Engineer: This site poses a mixed chemical problem. Much of the surface is greasy, with aromatic rings, leucines and alanines that want to be covered, yet arginines and acids sit among them, so a binder must bury nonpolar area without leaving charges badly matched. The target is a winged helix-turn-helix transcriptional regulator from the Terrabacteria group, or one domain of it. The binder is a small protein of three helices.

Target sequence: MDPDRASDGWSVLADATRRAIVARLAEGPQAVGQLAAELPVSRSAVSQHLKILKDAGLVSEHAVGTRRIYRLNPTAVAALRDQLDTFWQRAMALYAS

Starting binder sequence: PSIIEQIREVSRYALRLIEDDGDEDDLKRQIRETSRQLIARIRRVDRAEAAGDEEAARAAKRSVREFLRRLQRLVERALEQIQ

Analyst: The complexes are models, and each change in binding is judged by how a structure prediction model scores the interface, not at the bench. In the starting model, binder helix 1 runs past the target's Trp10, Arg19 and Phe87. Helix 3 covers the target's Trp88 and Met92, and helices 2 and 3 both reach its Tyr95.

Engineer: Candidate 1 is Tyr13→Phe + Gln72→Arg. The first removes a hydroxyl on helix 1; the second adds a positive charge on helix 3. How does it fare?

Analyst: It is computed to be favorable, and becomes the running best. Tyr13 touches only the target's Trp10, whereas Phe13 also packs on its Leu13, Arg19, Val22 and Leu80. Residue 72 rests on Trp88 before and after. A purely nonpolar ring probably suits the greasy pocket better, though the two mutations are not separated.

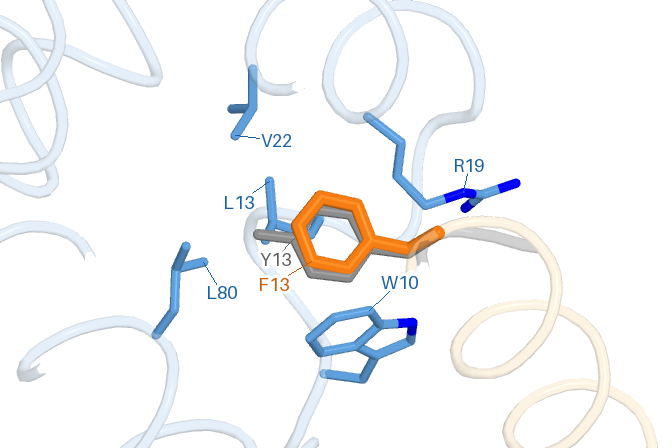
Close-up of Tyr13→Phe, old side chain gray, new one orange and target residues blue, including Trp10, Leu13 and Val22. Only one of the repeated predictions is pictured each time, with dashes for its possible hydrogen bonds; only those that persist from model to model count as bonds in the text.

Engineer: Candidate 2 is Arg16→Glu + Asp20→Arg, which reverses the charge at the end of helix 1 and in the loop after it.

Analyst: This pair, too, is computed to be favorable, and it is carried forward. Arg16 makes only marginal contact with the target, and Asp20 makes none that lasts. Afterward Glu16 forms a salt bridge with the target's Arg19, and Arg20 forms one with its Glu27. Matching opposite charges is the likely reason.

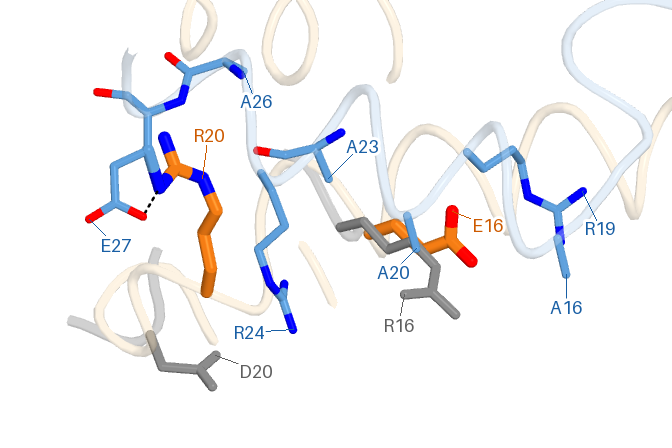
Close-up of Arg16→Glu + Asp20→Arg, with target residues including Arg19, Arg24 and Glu27.

Engineer: Candidate 3 puts two larger aromatic residues on helix 1: Ile3→Tyr + Val10→Tyr.

Analyst: That is computed to be unfavorable, so the running best stands. Tyr3 keeps the target's Phe87 and Leu94 but loses Ala91; Tyr10 keeps Trp10, Leu84 and Phe87 but loses Trp88. The bulkier, more polar side chains may fit these nonpolar spots less well. Salt bridges from the binder's Arg72 and Glu76 also disappear.

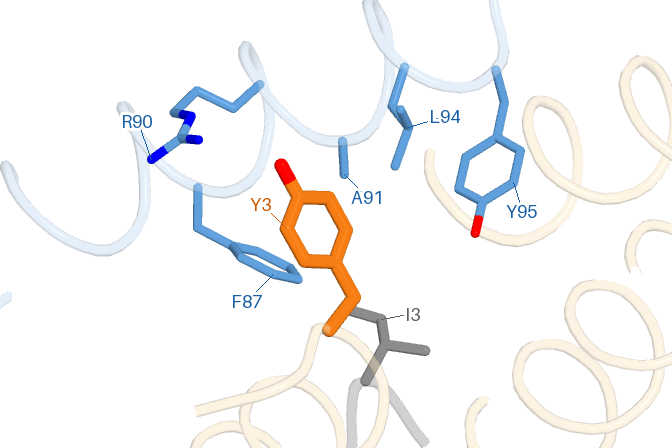
Close-up of Ile3→Tyr, with target residues including Phe87, Ala91 and Leu94.

Engineer: Candidate 4 is Val64→Ile + Leu68→Trp, more nonpolar bulk on helix 3.

Analyst: It is computed to be unfavorable and is dropped. Ile64 still packs on the target's Tyr95, and Trp68 even adds Phe87 to Trp88, Ala91 and Met92. Elsewhere, though, the binder's Arg65 loses its hydrogen bond to the backbone of Tyr95, and Val45 loses Tyr95 altogether. Perhaps the added bulk disturbs neighbors that were already well placed.

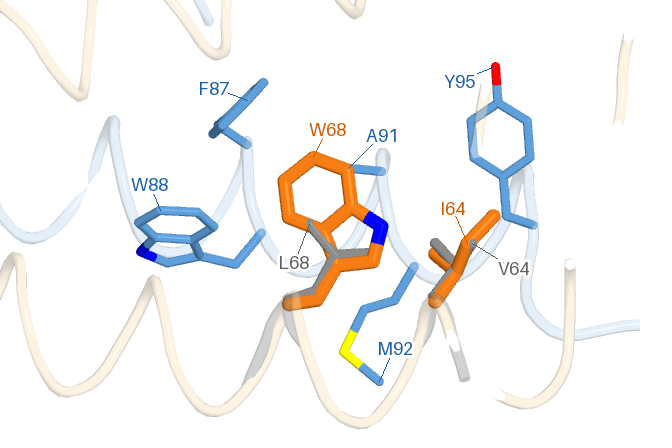
Close-up of Val64→Ile + Leu68→Trp, with target residues including Trp88, Met92 and Tyr95.

Engineer: Candidate 5 is a single mutation, Arg72→Glu, a full charge reversal on helix 3.

Analyst: It is computed to be neutral, and the running best is kept. Arg72 has a salt bridge with the target's Asp85, while Glu72 sits near that same acid with a like charge. Both pack on Trp88, which may matter more here than the charge.

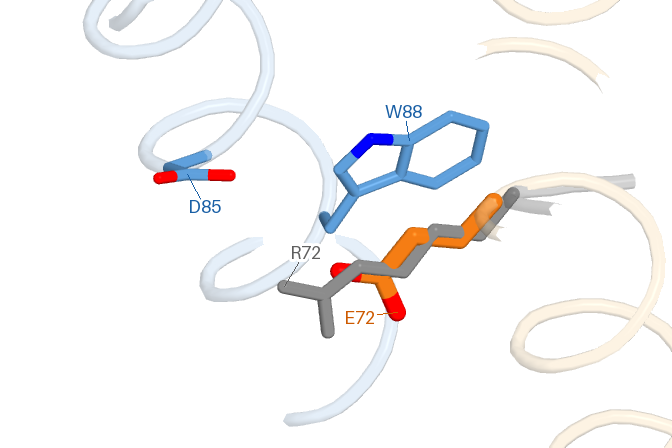
Close-up of Arg72→Glu, with the target's Asp85 and Trp88.

Engineer: Candidate 6 is Phe13→Tyr + Arg20→Asp, which brings back the starting residue at both positions.

Analyst: By a large margin, it is computed to be unfavorable; the running best is unchanged. Tyr13 holds on to the target's Leu13 and Leu80 but loses Trp10, Arg19 and Val22. Asp20 has no steady contact, so the salt bridge with Glu27 is gone, as expected when an acid faces an acid. The share of each mutation is unknown.

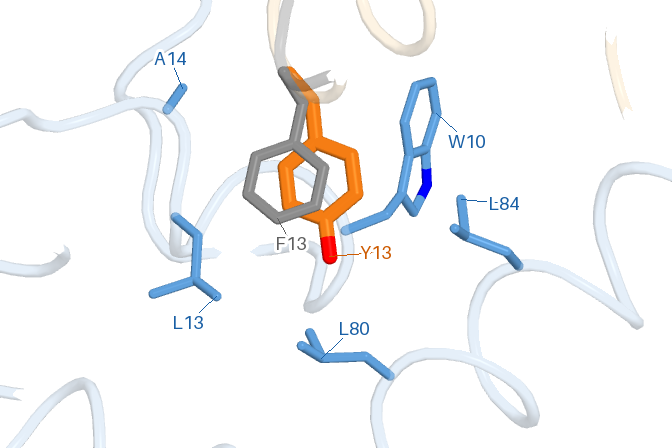
Close-up of Phe13→Tyr, with target residues including Trp10, Leu13 and Leu80.

Engineer: Candidate 7 is Glu16→Arg + Leu17→Ala, near the end of helix 1.

Analyst: The pair is computed to be unfavorable, and the running best remains. Glu16's salt bridge with the target's Arg19 is replaced by an arginine close to the target's Arg24, a like-charge pairing. Leu17 packs on Ala23, but the much smaller Ala17 hardly reaches it. Either change could contribute.

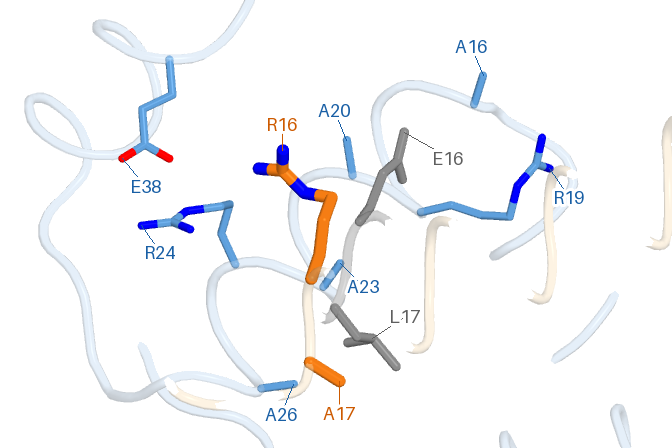
Close-up of Glu16→Arg + Leu17→Ala, with target residues including Arg19, Ala23 and Arg24.

Engineer: Candidate 8 is Leu79→Asn + Ile82→Thr, two polar replacements late in helix 3.

Analyst: It is computed to be unfavorable, and heavily so; it goes no further. Leu79 packs on the target's Arg81 and Leu84, and Ile82 on its Ala26 and Val77. Neither replacement keeps a steady contact. Smaller, polar side chains probably give up the nonpolar cover this end of the helix provides.

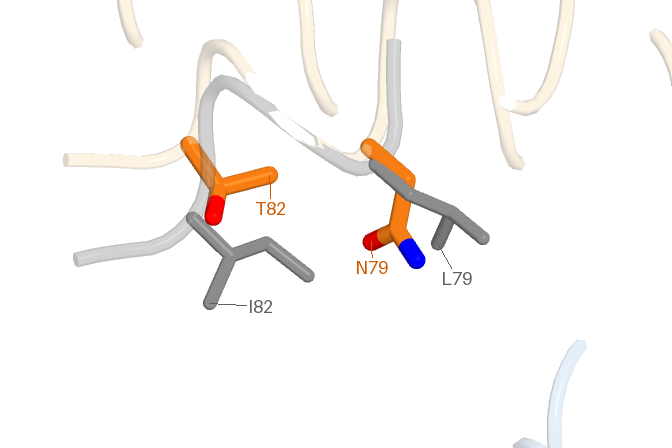
Close-up of Leu79→Asn + Ile82→Thr, with no target residue close enough to be drawn.

Engineer: Candidate 9 is Leu68→Glu + Glu76→Leu, swapping a nonpolar and an acidic residue along helix 3.

Analyst: The swap is computed to be unfavorable, and the running best holds. Glu68 still touches the target's Trp88 and Met92 but loses Ala91, while Leu76 packs on Arg81 without the salt bridge Glu76 makes there. Each residue now seems mismatched to its surroundings: a charge among nonpolar groups, and a nonpolar chain beside an arginine.

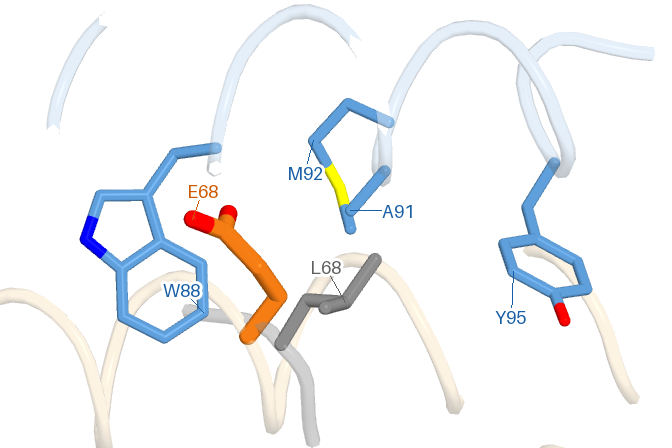
Close-up of Leu68→Glu, with target residues including Trp88, Ala91 and Met92.

Engineer: Candidate 10 is Glu16→Gln + Arg69→Gln, which removes one negative and one positive charge.

Analyst: No real change: it is computed to be neutral and is not adopted. Gln16 loses the salt bridge with the target's Arg19 and is left with only marginal contact. Gln69 packs on Met92 just as Arg69 does. The charge at 16 may add little by itself, although an offsetting effect at 69 can't be excluded.

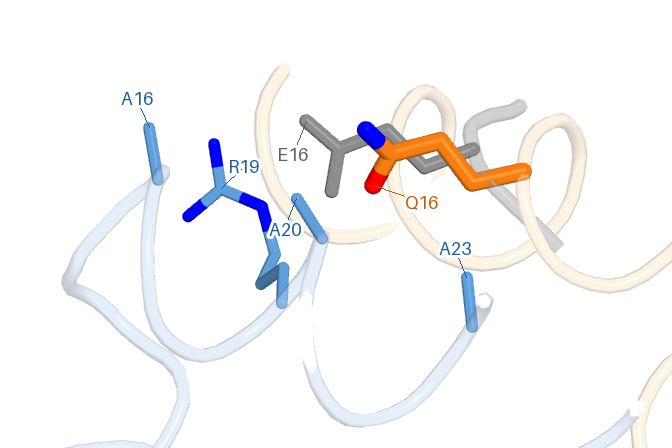
Close-up of Glu16→Gln, with target residues including Arg19, Ala20 and Ala23.

Engineer: Candidate 11 is Glu9→Asn + Leu71→Lys, one mutation on helix 1 and one on helix 3.

Analyst: This one is also computed to be neutral, so the running best carries on. Glu9 packs on the target's Trp10 and Ala14; the shorter Asn9 loses Trp10 and has only slight contact with Ala14 and Arg19. Lys71 still lies against Trp88, perhaps through the nonpolar part of its chain.

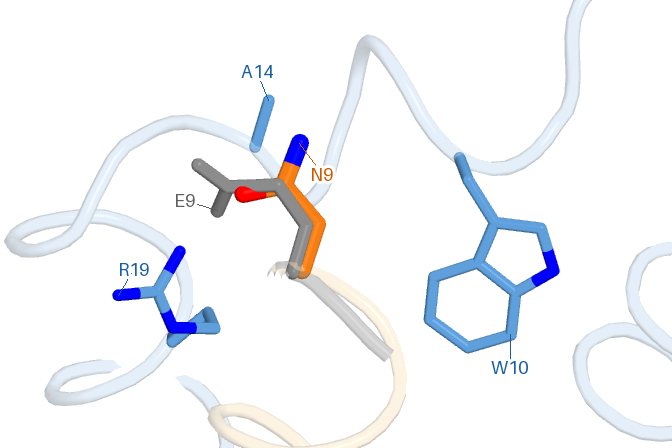
Close-up of Glu9→Asn, with the target's Trp10, Ala14 and Arg19.

Engineer: Candidate 12 is Val10→Ile + Arg12→Asp, slightly more bulk and a charge reversal on helix 1.

Analyst: It is computed to be favorable and becomes the running best. Ile10 keeps all of Val10's partners: the target's Trp10, Leu84, Phe87 and Trp88. Arg12 sits against the target's Arg19, like charge to like, whereas Asp12 forms a salt bridge with it. Relief of that repulsion is a plausible cause, but the pair is untested apart.

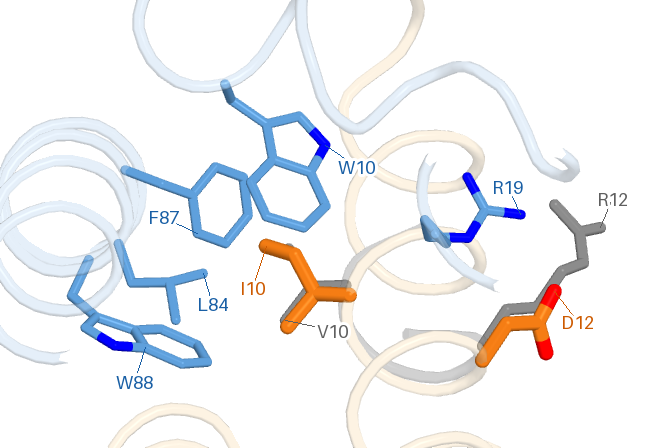
Close-up of Val10→Ile + Arg12→Asp, with target residues including Trp10, Arg19 and Trp88.

Engineer: Candidate 13 is Ile7→Met alone, one nonpolar side chain for another on helix 1.

Analyst: It is computed to be neutral, and the running best is retained. Both residues pack on the target's Phe87, so the exchange probably preserves the same nonpolar contact.

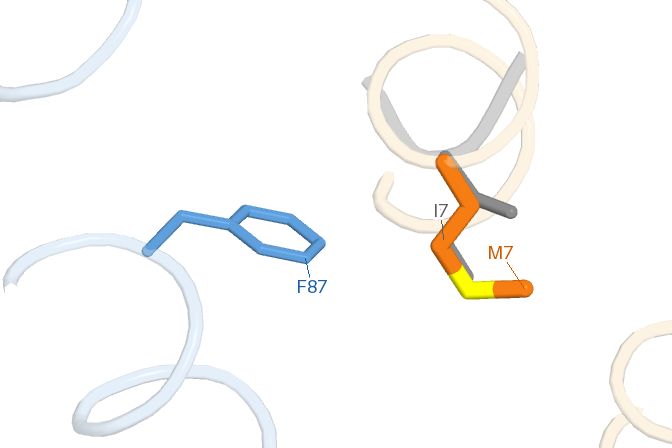
Close-up of Ile7→Met, with the target's Phe87.

Engineer: Candidate 14 is Phe13→Tyr + Glu16→Asn, both on helix 1.

Analyst: The mutations are computed to be strongly unfavorable together, and are not kept. Tyr13 still packs on the target's Leu13, Arg19 and Leu80 but loses Trp10 and Val22. Asn16 trades Ala23 for Arg19, and the binder's Glu9 loses its contacts with Trp10 and Arg19. The added hydroxyl may again be poorly suited to the pocket.

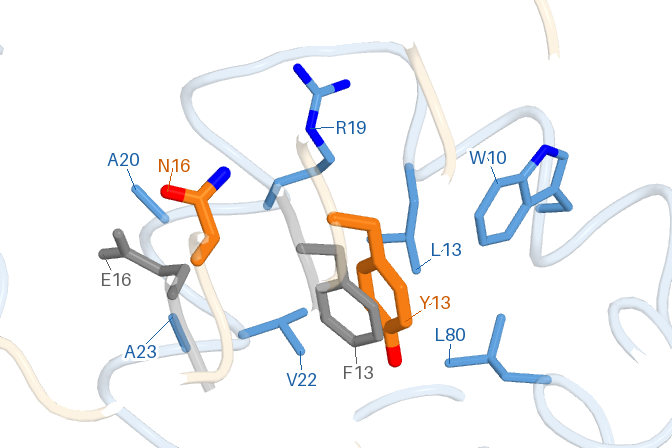
Close-up of Phe13→Tyr + Glu16→Asn, with target residues including Trp10, Arg19 and Val22.

Engineer: Candidate 15 is Phe13→Trp + Arg72→Tyr, with a larger ring on helix 1 and a new ring on helix 3.

Analyst: Again the result is computed to be unfavorable by a wide margin, and the running best stays. Trp13 keeps most of Phe13's partners but loses the target's Val22, and Glu9 loses Trp10. Tyr72 stays on Trp88 and gains a hydrogen bond to Asp85, which evidently does not compensate. Trp may simply be too large for the pocket.

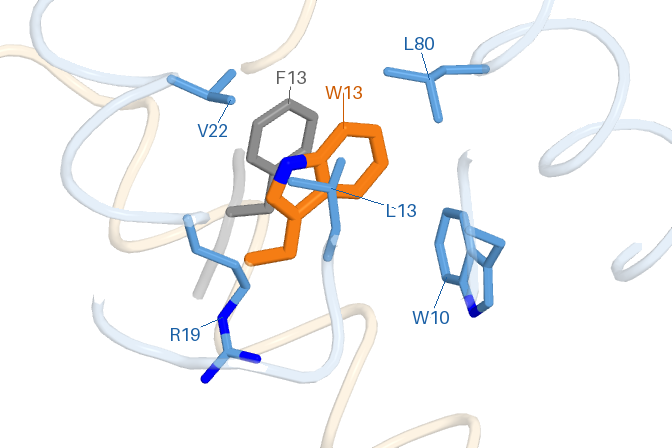
Close-up of Phe13→Trp, with target residues including Trp10, Leu13 and Val22.

Engineer: Candidate 16 is Ile42→Tyr on helix 2 + Gln83→Met near the end of the chain.

Analyst: It is computed to be unfavorable and is set aside. The local contacts do not explain why: Tyr42 packs on the target's Tyr95 as Ile42 does, and Gln83 has little contact to lose. The visible losses are on helix 1, where Ile7 leaves Phe87 and Glu9 leaves Trp10.

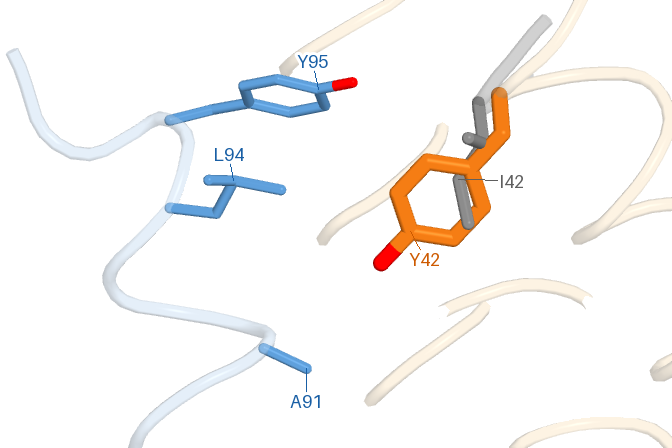
Close-up of Ile42→Tyr, with the target's Ala91, Leu94 and Tyr95.

Engineer: Candidate 17 is Phe13→Lys + Arg20→Asp, with a charge in place of a ring and a reversal in the loop.

Analyst: It is computed to be very unfavorable, leaving the running best in place. Lys13 packs on the target's Trp10 and hydrogen-bonds to its backbone, but loses Leu13, Arg19, Val22 and Leu80. Asp20 gives up the salt bridge with Glu27. A charged chain is likely a poor replacement for a ring among nonpolar neighbors.

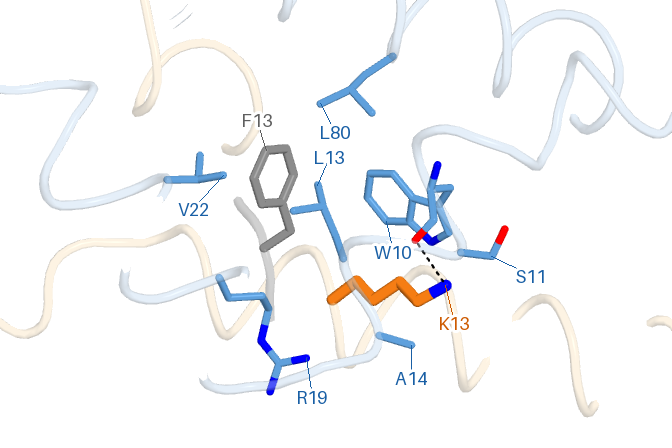
Close-up of Phe13→Lys, with target residues including Trp10, Leu13 and Val22.

Engineer: Candidate 18 is Glu9→Thr alone, a smaller, uncharged residue on helix 1.

Analyst: It is computed to be favorable and replaces the running best. Glu9 hydrogen-bonds to the target's Trp10 and packs on Trp10, Ala14 and Arg19. Thr9 gives up that hydrogen bond but packs on Trp10 and Leu13. Its small, partly nonpolar side chain may suit these neighbors better, even though Glu76 loses its salt bridge with Arg81 in this model.

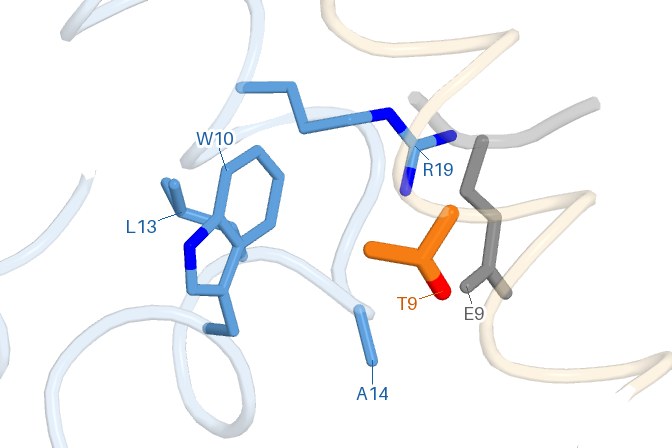
Close-up of Glu9→Thr, with target residues including Trp10, Leu13 and Ala14.

Engineer: Which design finishes as the overall best?

Analyst: Candidate 18 does, and it is computed to be far more favorable than the starting design.

Final binder sequence: PSIIEQIRTISDFALELIERDGDEDDLKRQIRETSRQLIARIRRVDRAEAAGDEEAARAAKRSVREFLRRLRRLVERALEQIQ

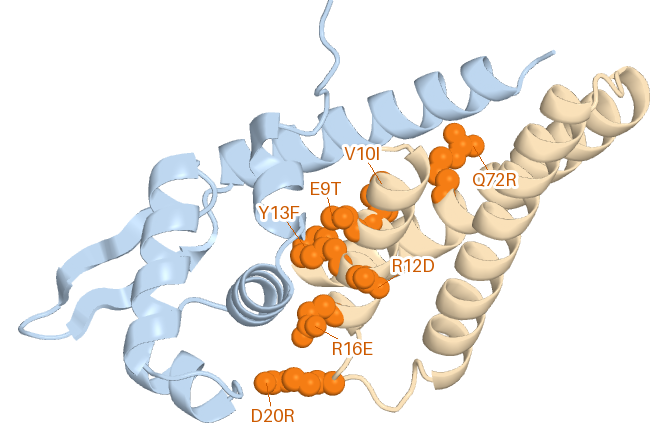
The whole final complex, target pale blue and binder pale orange, with side chains that differ from the start shown as orange spheres.

Engineer: What, then, does this target want from a binder?

Analyst: Above all, the predictions favor a nonpolar helix 1 face. Phe is the best residue tried at 13, against the target's Trp10, Leu13 and Val22; Tyr, Trp and Lys all appear in strongly unfavorable candidates, though always beside a second mutation. Position 10 suits Ile or Val, position 7 accepts Ile or Met, and Thr at 9 is favored on its own evidence.

Around the target's arginines, the predictions favor acids on the binder: Asp12 meets Arg19, and Glu16 now pairs with Arg24. Gln16 came out neutral in a pair, so that charge looks helpful rather than essential. Arg20 suits the target's Glu27 and Glu38, and Asp there is best avoided, with the caution that it was tried only alongside changes at 13.

On helix 3, the predictions favor keeping Leu68 against Trp88, Ala91 and Met92, and nonpolar residues at 79 and 82. Position 72 tolerates either charge while it rests on Trp88. Around Tyr95, Ile42, Val45 and Val64 serve well, and extra bulk at 42 or 64 has shown no benefit. In short, cover the greasy surface with side chains that fit, set opposite charges against the charged rim, and avoid polar groups in the pocket around Phe13.